Scientist: How does a nanobody grip a mostly helical surface where oily side chains lie among glutamates and an arginine? It has to cover the nonpolar patches without stranding the charges. The target is a DUF5714 domain-containing protein, or possibly one domain of it.

Target sequence: MHGPEHHFLVPALLLTSYSLVTGEREALGGRLKRARERAAMVRGGSCGTHGACRAAIGTGIFVSIITGSTPLSWREWMLSNLMTGRSLHEVALAGGPRCCKRNTYIAILAAVSFVKEEWGIPIPVRRKLACEFSDLNRECRLAECPFYPGGDGGHQDA

Starting nanobody: QVQLQESGGGLVQPGGSLRLSCAASGRTYSYNAMGWFRQAPGKGREFVASINRNSKYIDYTDSVKGRFTISRDNAKNTMYLQMNNLKPEDTATYYCARAKGPDTASDEDAYEHWGQGTQVTVSS

The predicted pose of the binder on its target:
Amino acid sequence: MHGPEHHFLVPALLLTSYSLVTGEREALGGRLKRARERAAMVRGGSCGTHGACRAAIGTGIFVSIITGSTPLSWREWMLSNLMTGRSLHEVALAGGPRCCKRNTYIAILAAVSFVKEEWGIPIPVRRKLACEFSDLNRECRLAECPFYPGGDGGHQDA
Amino acid sequence: QVQLQESGGGLVQPGGSLRLSCAASGRTYSYNAMGWFRQAPGKGREFVASINRNSKYIDYTDSVKGRFTISRDNAKNTMYLQMNNLKPEDTATYYCARAKGPDTASDEDAYEHWGQGTQVTVSS
């Protein structure tokens, strides 16, 4: 499950949810285009070959885009790298072998926490969205997954 | 449509104090960072102070550190600039602005929406 569309999912969901909470709808299209371009530059399998999960990199892409970070930036550069590092740390602690759907969910929750801590912006995490990740991943352990949604009529295996 | 309205300017003696307010109308008060800039006659607009949504990041230009305090009240959609120990060189039109993103910035180009300005005059 390592296609470009899959790994674009993290920054796409975060940018879309950020746009909804901030009301910045006009910027969303351009931000999504940039996120897709940047996510496509990260080769599949990088989690194993480089120790750099694409889901975690996707959280850094999200922060980089909303802050306008460049290699010459100061705080924006630091925050983009801290975002990737924090989500990568959490993904790694969940252990191997890789589960891209699980790692996507972990990365999204880490980014939501990070953005609230750094800027006080409450990005919503919808239970239906989390359920859709679990439903699409046959390797998902449902009730054993720390992110298994328990409300909304329960989580169902596809 | 973002609309920002400054208030609280006026004439004050050196050493005096003023508090500027920047009110956002409607639902224009955003999660983005906010800043104060000022422009003296014949000068370019210069950065004064900036603050992010949760006040975790606050920046000041060096000439106002220790004298000016930026704050915001998110429930009232209002940002403030408390200006103490005012000096003649603080005389300018003060503008509030909303940044393009969630982080504070000192570069004018990082801001996209501007108020109309309020005059601050410090003279004997």
């Amino acid at each position: 499950m390592h296609g470009p569309e899959h790994h674009f999912l993290v920054p796409a969901l975060l940018l879309t949810s950020y746009s909804l909470v901030t009301g910045e709808r006009e910027a969303l299209g351009g931000r999504l285009k940039r996120a897709r371009e940047r996510a496509a530059m990260v080769r599949g399998g990088s989690c194993g070959t480089h120790g750099a999960c694409r889901a975690a990199i996707g959280t850094g892409i999200f922060v980089s885009i909303i802050t306008g970070s460049t290699p010459l930036s100061w705080r924006e550069w630091m925050l983009s790298n801290l975002m990737t590092g924090r989500s990568l740390h959490e993904v790694a602690l969940a252990g191997g072998p890789r589960c891209c759907k699980r790692n996507t969910y972990i990365a999204i929750l880490a980014a939501v926490s990070f953005v609230k801590e750094e800027w006080g912006i409450p990005i919503p995490v919808r239970r239906k969205l989390a359920c859709e990740f679990s439903d699409l991943n046959r390797e998902c352990r449902l009730a054993e997954c720390p992110f298994y949604p328990g409300g909304d009529g329960g989580h169902q295996d596809a | 449509q973002v609309q920002l309205q400054e208030s609280g300017g006026g004439l004050v003696q050196p050493g005096g104090s003023l508090r500027l307010s920047c009110a956002a109308s409607g639902r224009t008060y955003s999660y983005n960072a906010m800043g104060w800039f000022r422009q003296a006659p014949g000068k370019g607009r210069e950065f004064v102070a900036s603050i992010n949504r949760n006040s975790k990041y606050i920046d000041y230009t060096d000439s106002v550190k220790g004298r000016f305090t930026i704050s915001r009240d998110n429930a009232k959609n209002t940002m403030y600039l408390q200006m103490n120990n005012l000096k003649p060189e603080d005389t300018a039109t003060y503008y509030c602005a909303r940044a393009k993103g969630p982080d504070t910035a000192s570069d004018e180009d990082a801001y996209e929406h501007w108020g109309q300005g309020t005059q601050v005059t410090v003279s004997s």

Colleague: Every structure and outcome here is a model's prediction, with no binding measurements behind it. Numbering runs sequentially along each chain, without an antibody scheme. The binder's CDR1 lies against target V21, T22, I121 and P122, CDR2 meets target E117 through G120, and CDR2 and CDR3 share target R75 and W119.

Scientist: What does N52G+N54D+P102I do to the binder?

Colleague: The modelled interface deteriorates sharply, and no reliable pose emerges. Both CDR2 asparagines originally hydrogen-bond to the target backbone, at E118 and E117, while CDR3's P102 rests on target I66 and W119. Glycine removes a bonding side chain, and aspartate may be repelled by those glutamates.

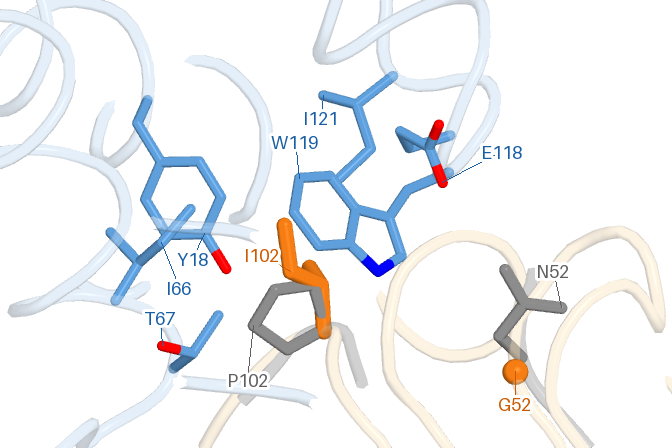
P102I and N52G near target I66, E118 and W119, with old side chains gray, new ones orange and target residues blue. In every panel, a dashed line is a polar contact in that particular model; the description keeps to bonds found in a majority of the models.

Scientist: And Y31W+N32D+G101D?

Colleague: It underperforms badly in silico, with no dependable placement. In the incumbent, the best design so far, Y31 covers the patch around target V21 and N32 hydrogen-bonds to target E24. An aspartate there plausibly repels E24, though the three mutations cannot be separated.

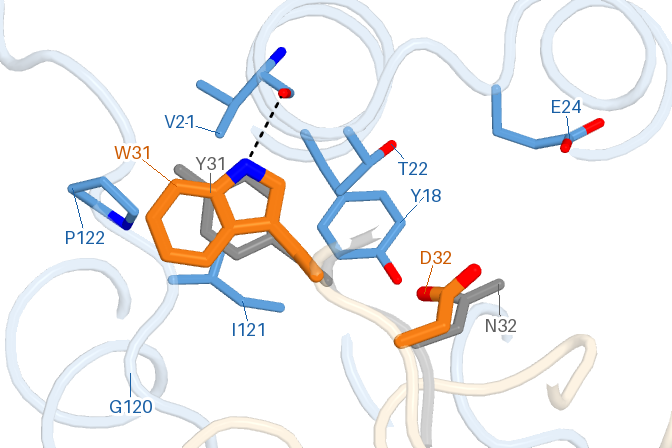
Y31W and N32D beside target V21, T22, E24 and P122.

Scientist: How about Y57K+D59K+D103W?

Colleague: Predicted affinity falls steeply, and the pose becomes uncertain. Binder D59 and D103 both form salt bridges with target R75, and Y57 lies against it. Removing both acids and adding lysines probably makes the binder inhospitable to that arginine.

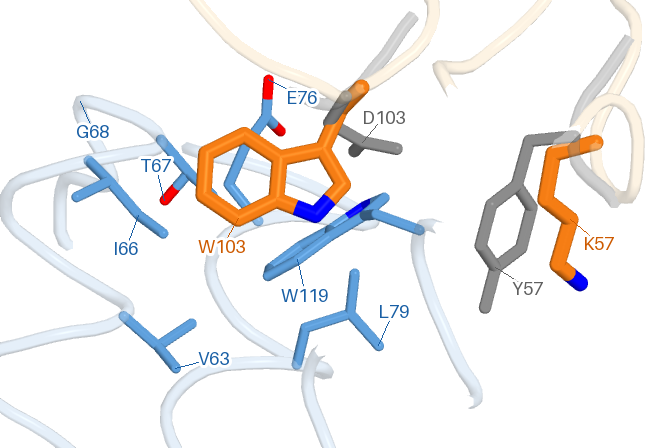
D103W and Y57K, laid onto the earlier pose, near target I66, E76, L79 and W119.

Scientist: What happens with Y57I+G101M?

Colleague: This variant is far inferior by the score and has no convincing pose. Isoleucine cannot reproduce Y57's hydrogen bond to target E118, and methionine may crowd the spot where G101 grazes target I66.

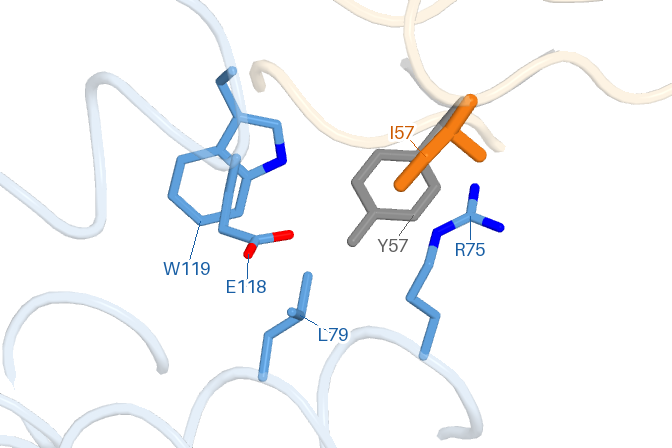
Y57I, laid onto the earlier pose, among target R75, L79, E118 and W119.

Scientist: And Y57R+G101R+T104F?

Colleague: In silico it underperforms by a wide margin, without settling on the target. Phenylalanine cannot make T104's hydrogen bond to target R75, and two arginines arrive, one replacing a tiny glycine. Charge or crowding could be responsible.

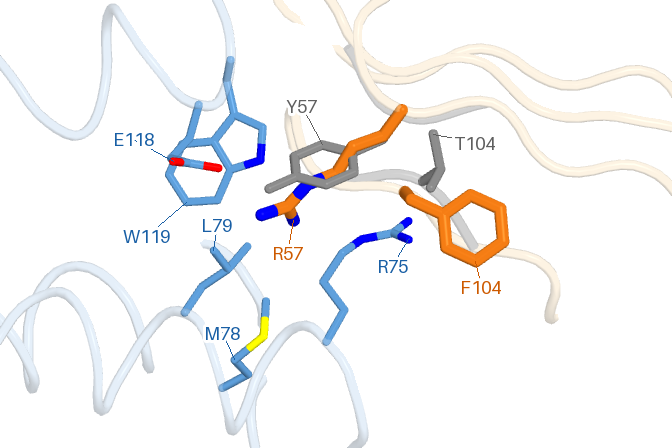
Y57R and T104F, laid onto the earlier pose, near target R75, E118 and W119.

Scientist: What about N54S+Y57W+P102Q?

Colleague: Predicted affinity holds about level. Binder W57 keeps the hydrogen bond to target E118 and reaches M78, S54 bonds to the target's E118 backbone, and Q102 bonds to target Y18 and the I66 backbone. The binder's N32 hydrogen bond and D103 salt bridge disappear, so gains and losses may cancel.

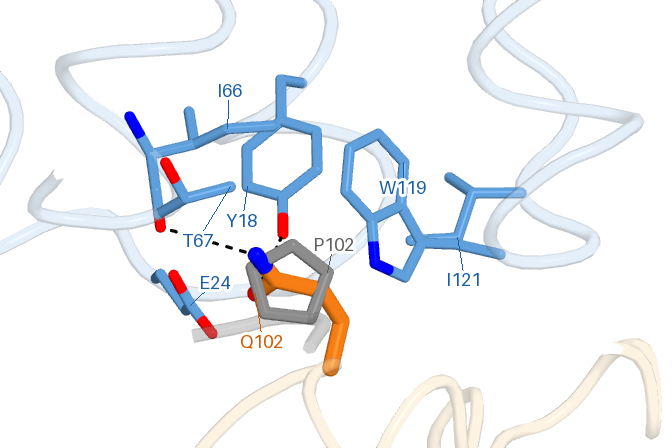
P102Q with target Y18, E24, I66 and W119.

Scientist: How does N52R+R53Y+Y57R fare?

Colleague: By the score it is roughly a tie. Binder R52 gains a salt bridge to target E118 as K56 loses its own, and Y53 settles against target G120. Both new arginines sit near target R75, whose like charge may offset any benefit.

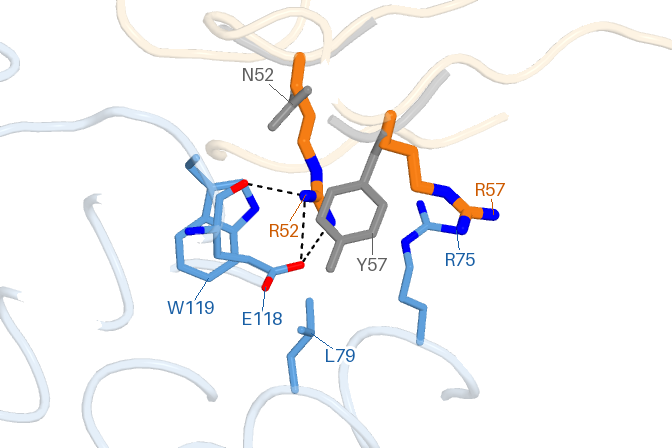
N52R and Y57R near target R75, E118 and W119.

Scientist: And Y31F+Y57S+D103G?

Colleague: The modelled interface deteriorates severely, leaving no trustworthy pose. Position 31 loses only a hydroxyl, but serine and glycine strip away the ring and the acid that meet target R75 and W119, which seems the likelier cause.

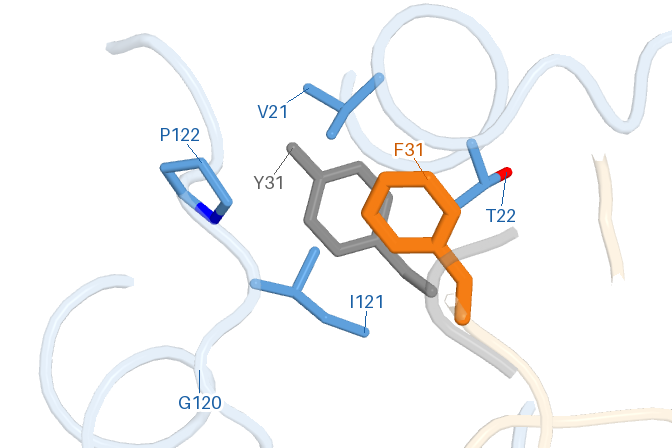
Y31F against target V21, T22, I121 and P122.

Scientist: What does Y31W+Y57W give?

Colleague: It outperforms the incumbent in silico, and both mutations carry forward. Binder W31 covers the same target residues as the tyrosine, V21, T22, I121 and P122, perhaps more fully with its broader ring. W57 gives up target W119 but lies against R75 and E118, keeping the hydrogen bond to E118 and adding one to its backbone.

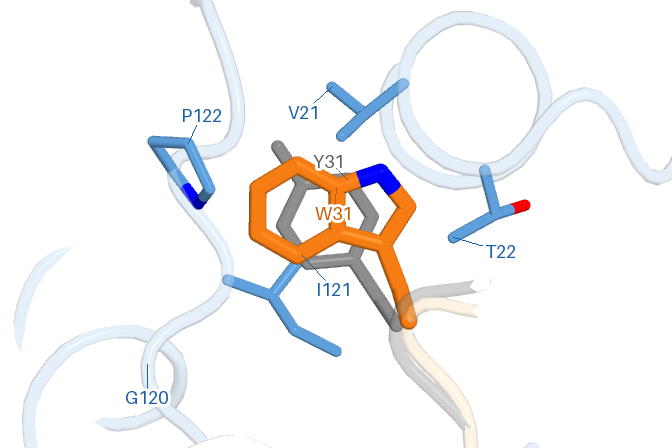
Y31W against target V21, T22, I121 and P122.

Scientist: From there, W57F+G101K+E112D?

Colleague: Predicted affinity falls a long way, with no credible pose. Phenylalanine lacks the ring NH that can donate a hydrogen bond to target E118, and lysine may be too large beside target Y18 and I66. Position 112, near target E24, stays acidic.

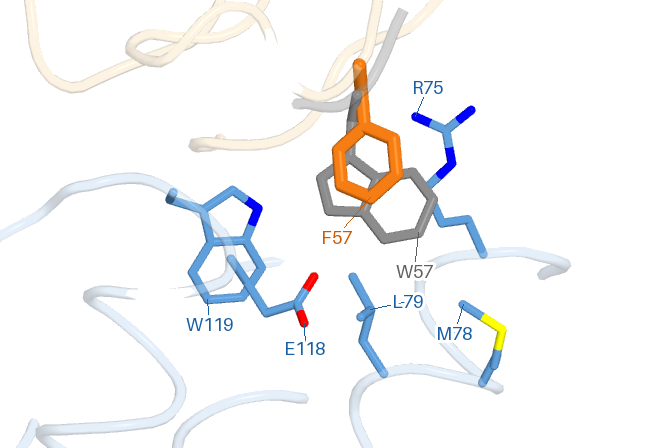
W57F among target R75, M78, E118 and W119.

Scientist: And D59V+D103R+T104D?

Colleague: It is markedly inferior by the score, and its placement is unresolved. All three original residues make polar contacts with target R75. Valine cannot form a salt bridge and arginine reverses a charge, which the new aspartate apparently cannot make up for.

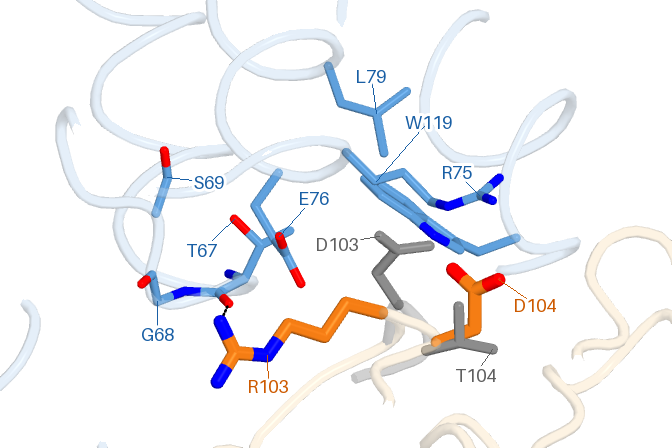
D103R and T104D near target R75, E76 and W119.

Scientist: What about N52T+G101A+T104I?

Colleague: The modelled interface improves greatly, making this the incumbent. Binder I104 trades a hydrogen bond for packing against target R75, whose long stem can suit a hydrocarbon neighbor. T52 gives up its bond to the target's E118 backbone and only brushes W119, while A101 grazes target I66 and T67. Elsewhere, binder W31 reaches target G120, K56 bonds to the target's E117 backbone, and D59 loses its salt bridge. A snugger overall fit is plausible, but no single mutation can take the credit.

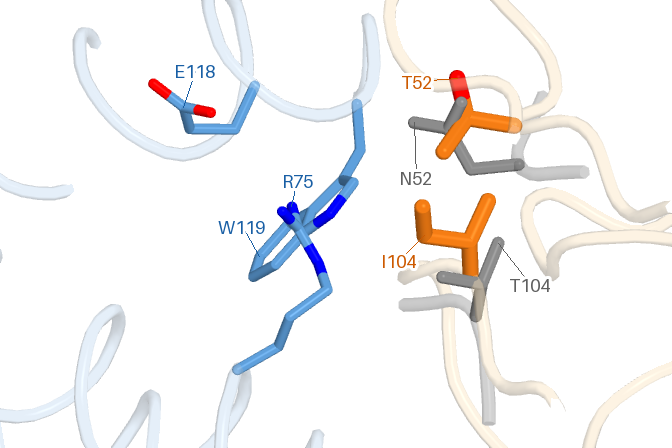
N52T and T104I with target R75, E118 and W119.

Scientist: How does N54F+D103N+I104L compare?

Colleague: It underperforms heavily in silico and finds no firm pose. Phenylalanine removes N54's hydrogen bond to the target's E118 backbone, asparagine removes the charge paired with target R75, and leucine reshapes the packing there. Any of these could matter.

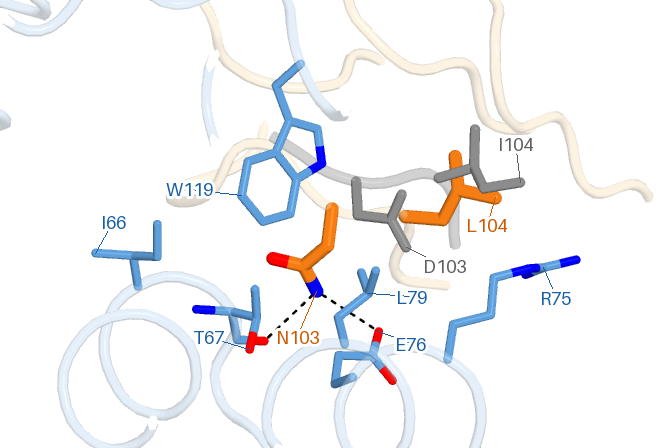
D103N and I104L near target R75, L79 and W119.

Scientist: And N32D+P102F+D103Q?

Colleague: Predicted affinity falls drastically, and the pose is in doubt. An acid replaces the partner of target E24, the salt bridge to target R75 cannot form, and phenylalanine may overfill proline's place against target W119 and I121.

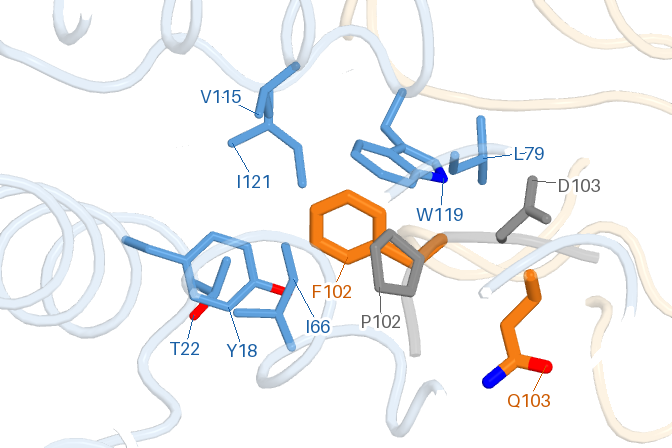
P102F and D103Q near target I66, L79, W119 and I121.

Scientist: What comes of K56R+A101S+I104Y?

Colleague: The variant is inferior by the score. Binder R56 keeps the bond to the target's E117 backbone but loses lysine's packing and salt bridge with E118. S101 touches target T67 and Y104 still meets target R75, so the lost bridge is a reasonable suspect.

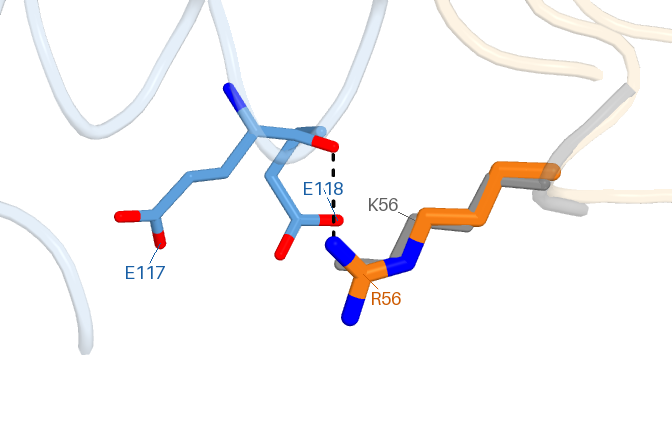
K56R beside target E117 and E118.

Scientist: And Y29F+R53P+I104A?

Colleague: The modelled interface deteriorates. Binder A104 no longer reaches target R75, F29 loses a glancing contact with target T22, and K56 and W57 lose their bonds to the target backbone. P53 resting on target W119 and a restored D59 salt bridge apparently do not compensate.

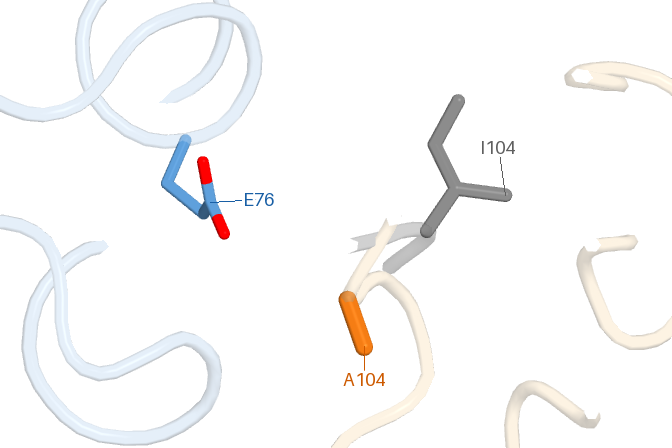
I104A near target E76, with the old binder laid onto the new pose.

Scientist: What about W31Y+D103S+I104R?

Colleague: In silico it underperforms severely. Binder Y31 touches the same patch as tryptophan, but S103 loses both the salt bridge to target R75 and the hydrogen bond to target W119. R104 puts positive charge beside R75, probably compounding the loss even though D59's bridge returns.

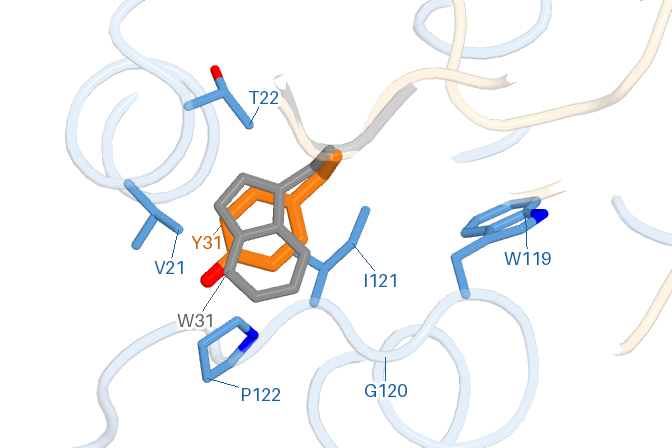
W31Y against target V21, T22, G120, I121 and P122.

Scientist: And Y29G+P102A+A110G?

Colleague: Predicted affinity rises, and all three mutations are kept. Binder A102 gives up packing on target W119 and I121, but its backbone hydrogen-bonds to target E24 as N32 lets go. Unlike proline, alanine has a backbone NH to donate, which may explain the gain. W57 also reaches target L79. Neither glycine makes a steady contact, so their role is unexplained.

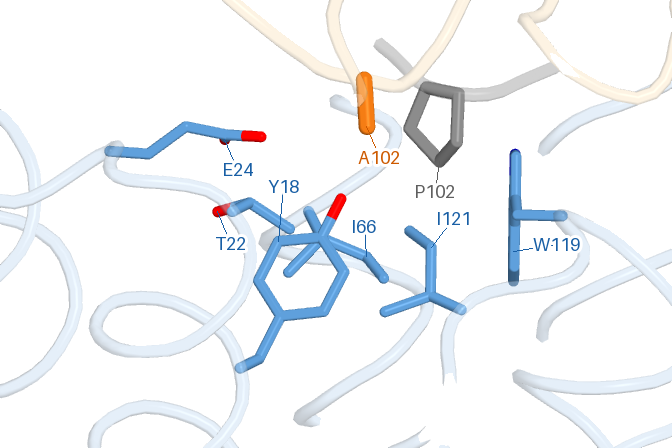
P102A with target E24, I66, W119 and I121.

Scientist: Which design comes out best overall?

Colleague: That one, carrying Y29G+Y31W+N52T+Y57W+G101A+P102A+T104I+A110G. It is far superior to the start by the score, and its interface is confidently predicted.

Final nanobody: QVQLQESGGGLVQPGGSLRLSCAASGRTGSWNAMGWFRQAPGKGREFVASITRNSKWIDYTDSVKGRFTISRDNAKNTMYLQMNNLKPEDTATYYCARAKAADIASDEDGYEHWGQGTQVTVSS

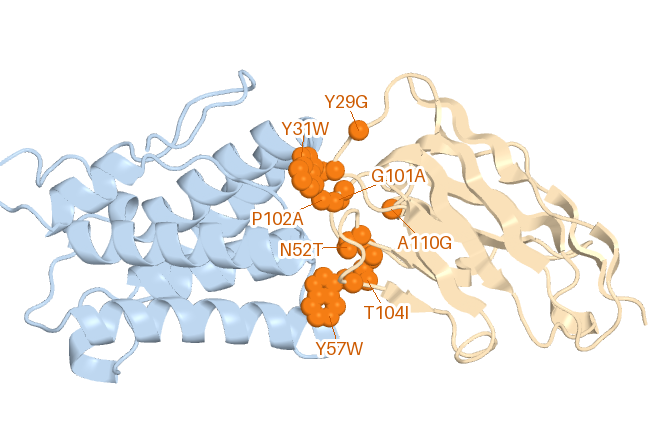
The whole final complex, with the target pale blue, the binder pale orange and side chains that differ from the start as orange spheres.

Scientist: So what does this target want from a binder?

Colleague: Allowing that mutations always come in groups, the predictions favor tryptophan at binder 31, over target V21, T22 and G120 through P122, and at 57, where it packs against target R75 and hydrogen-bonds to E118. They favor N54 and K56 for target E118's backbone and charge, and a compact threonine at 52 against target W119. In CDR3 they favor small residues at 101 and 102, with a backbone NH free for target E24, then aspartate at 103 for target R75 and W119, and isoleucine at 104 along R75.

Every variant replacing binder D103 fares far worse, as does every one with a large or charged residue at 101 or an acid at 32, so those are the changes to avoid. Extra positive charge beside target R75 never accompanies a predicted gain.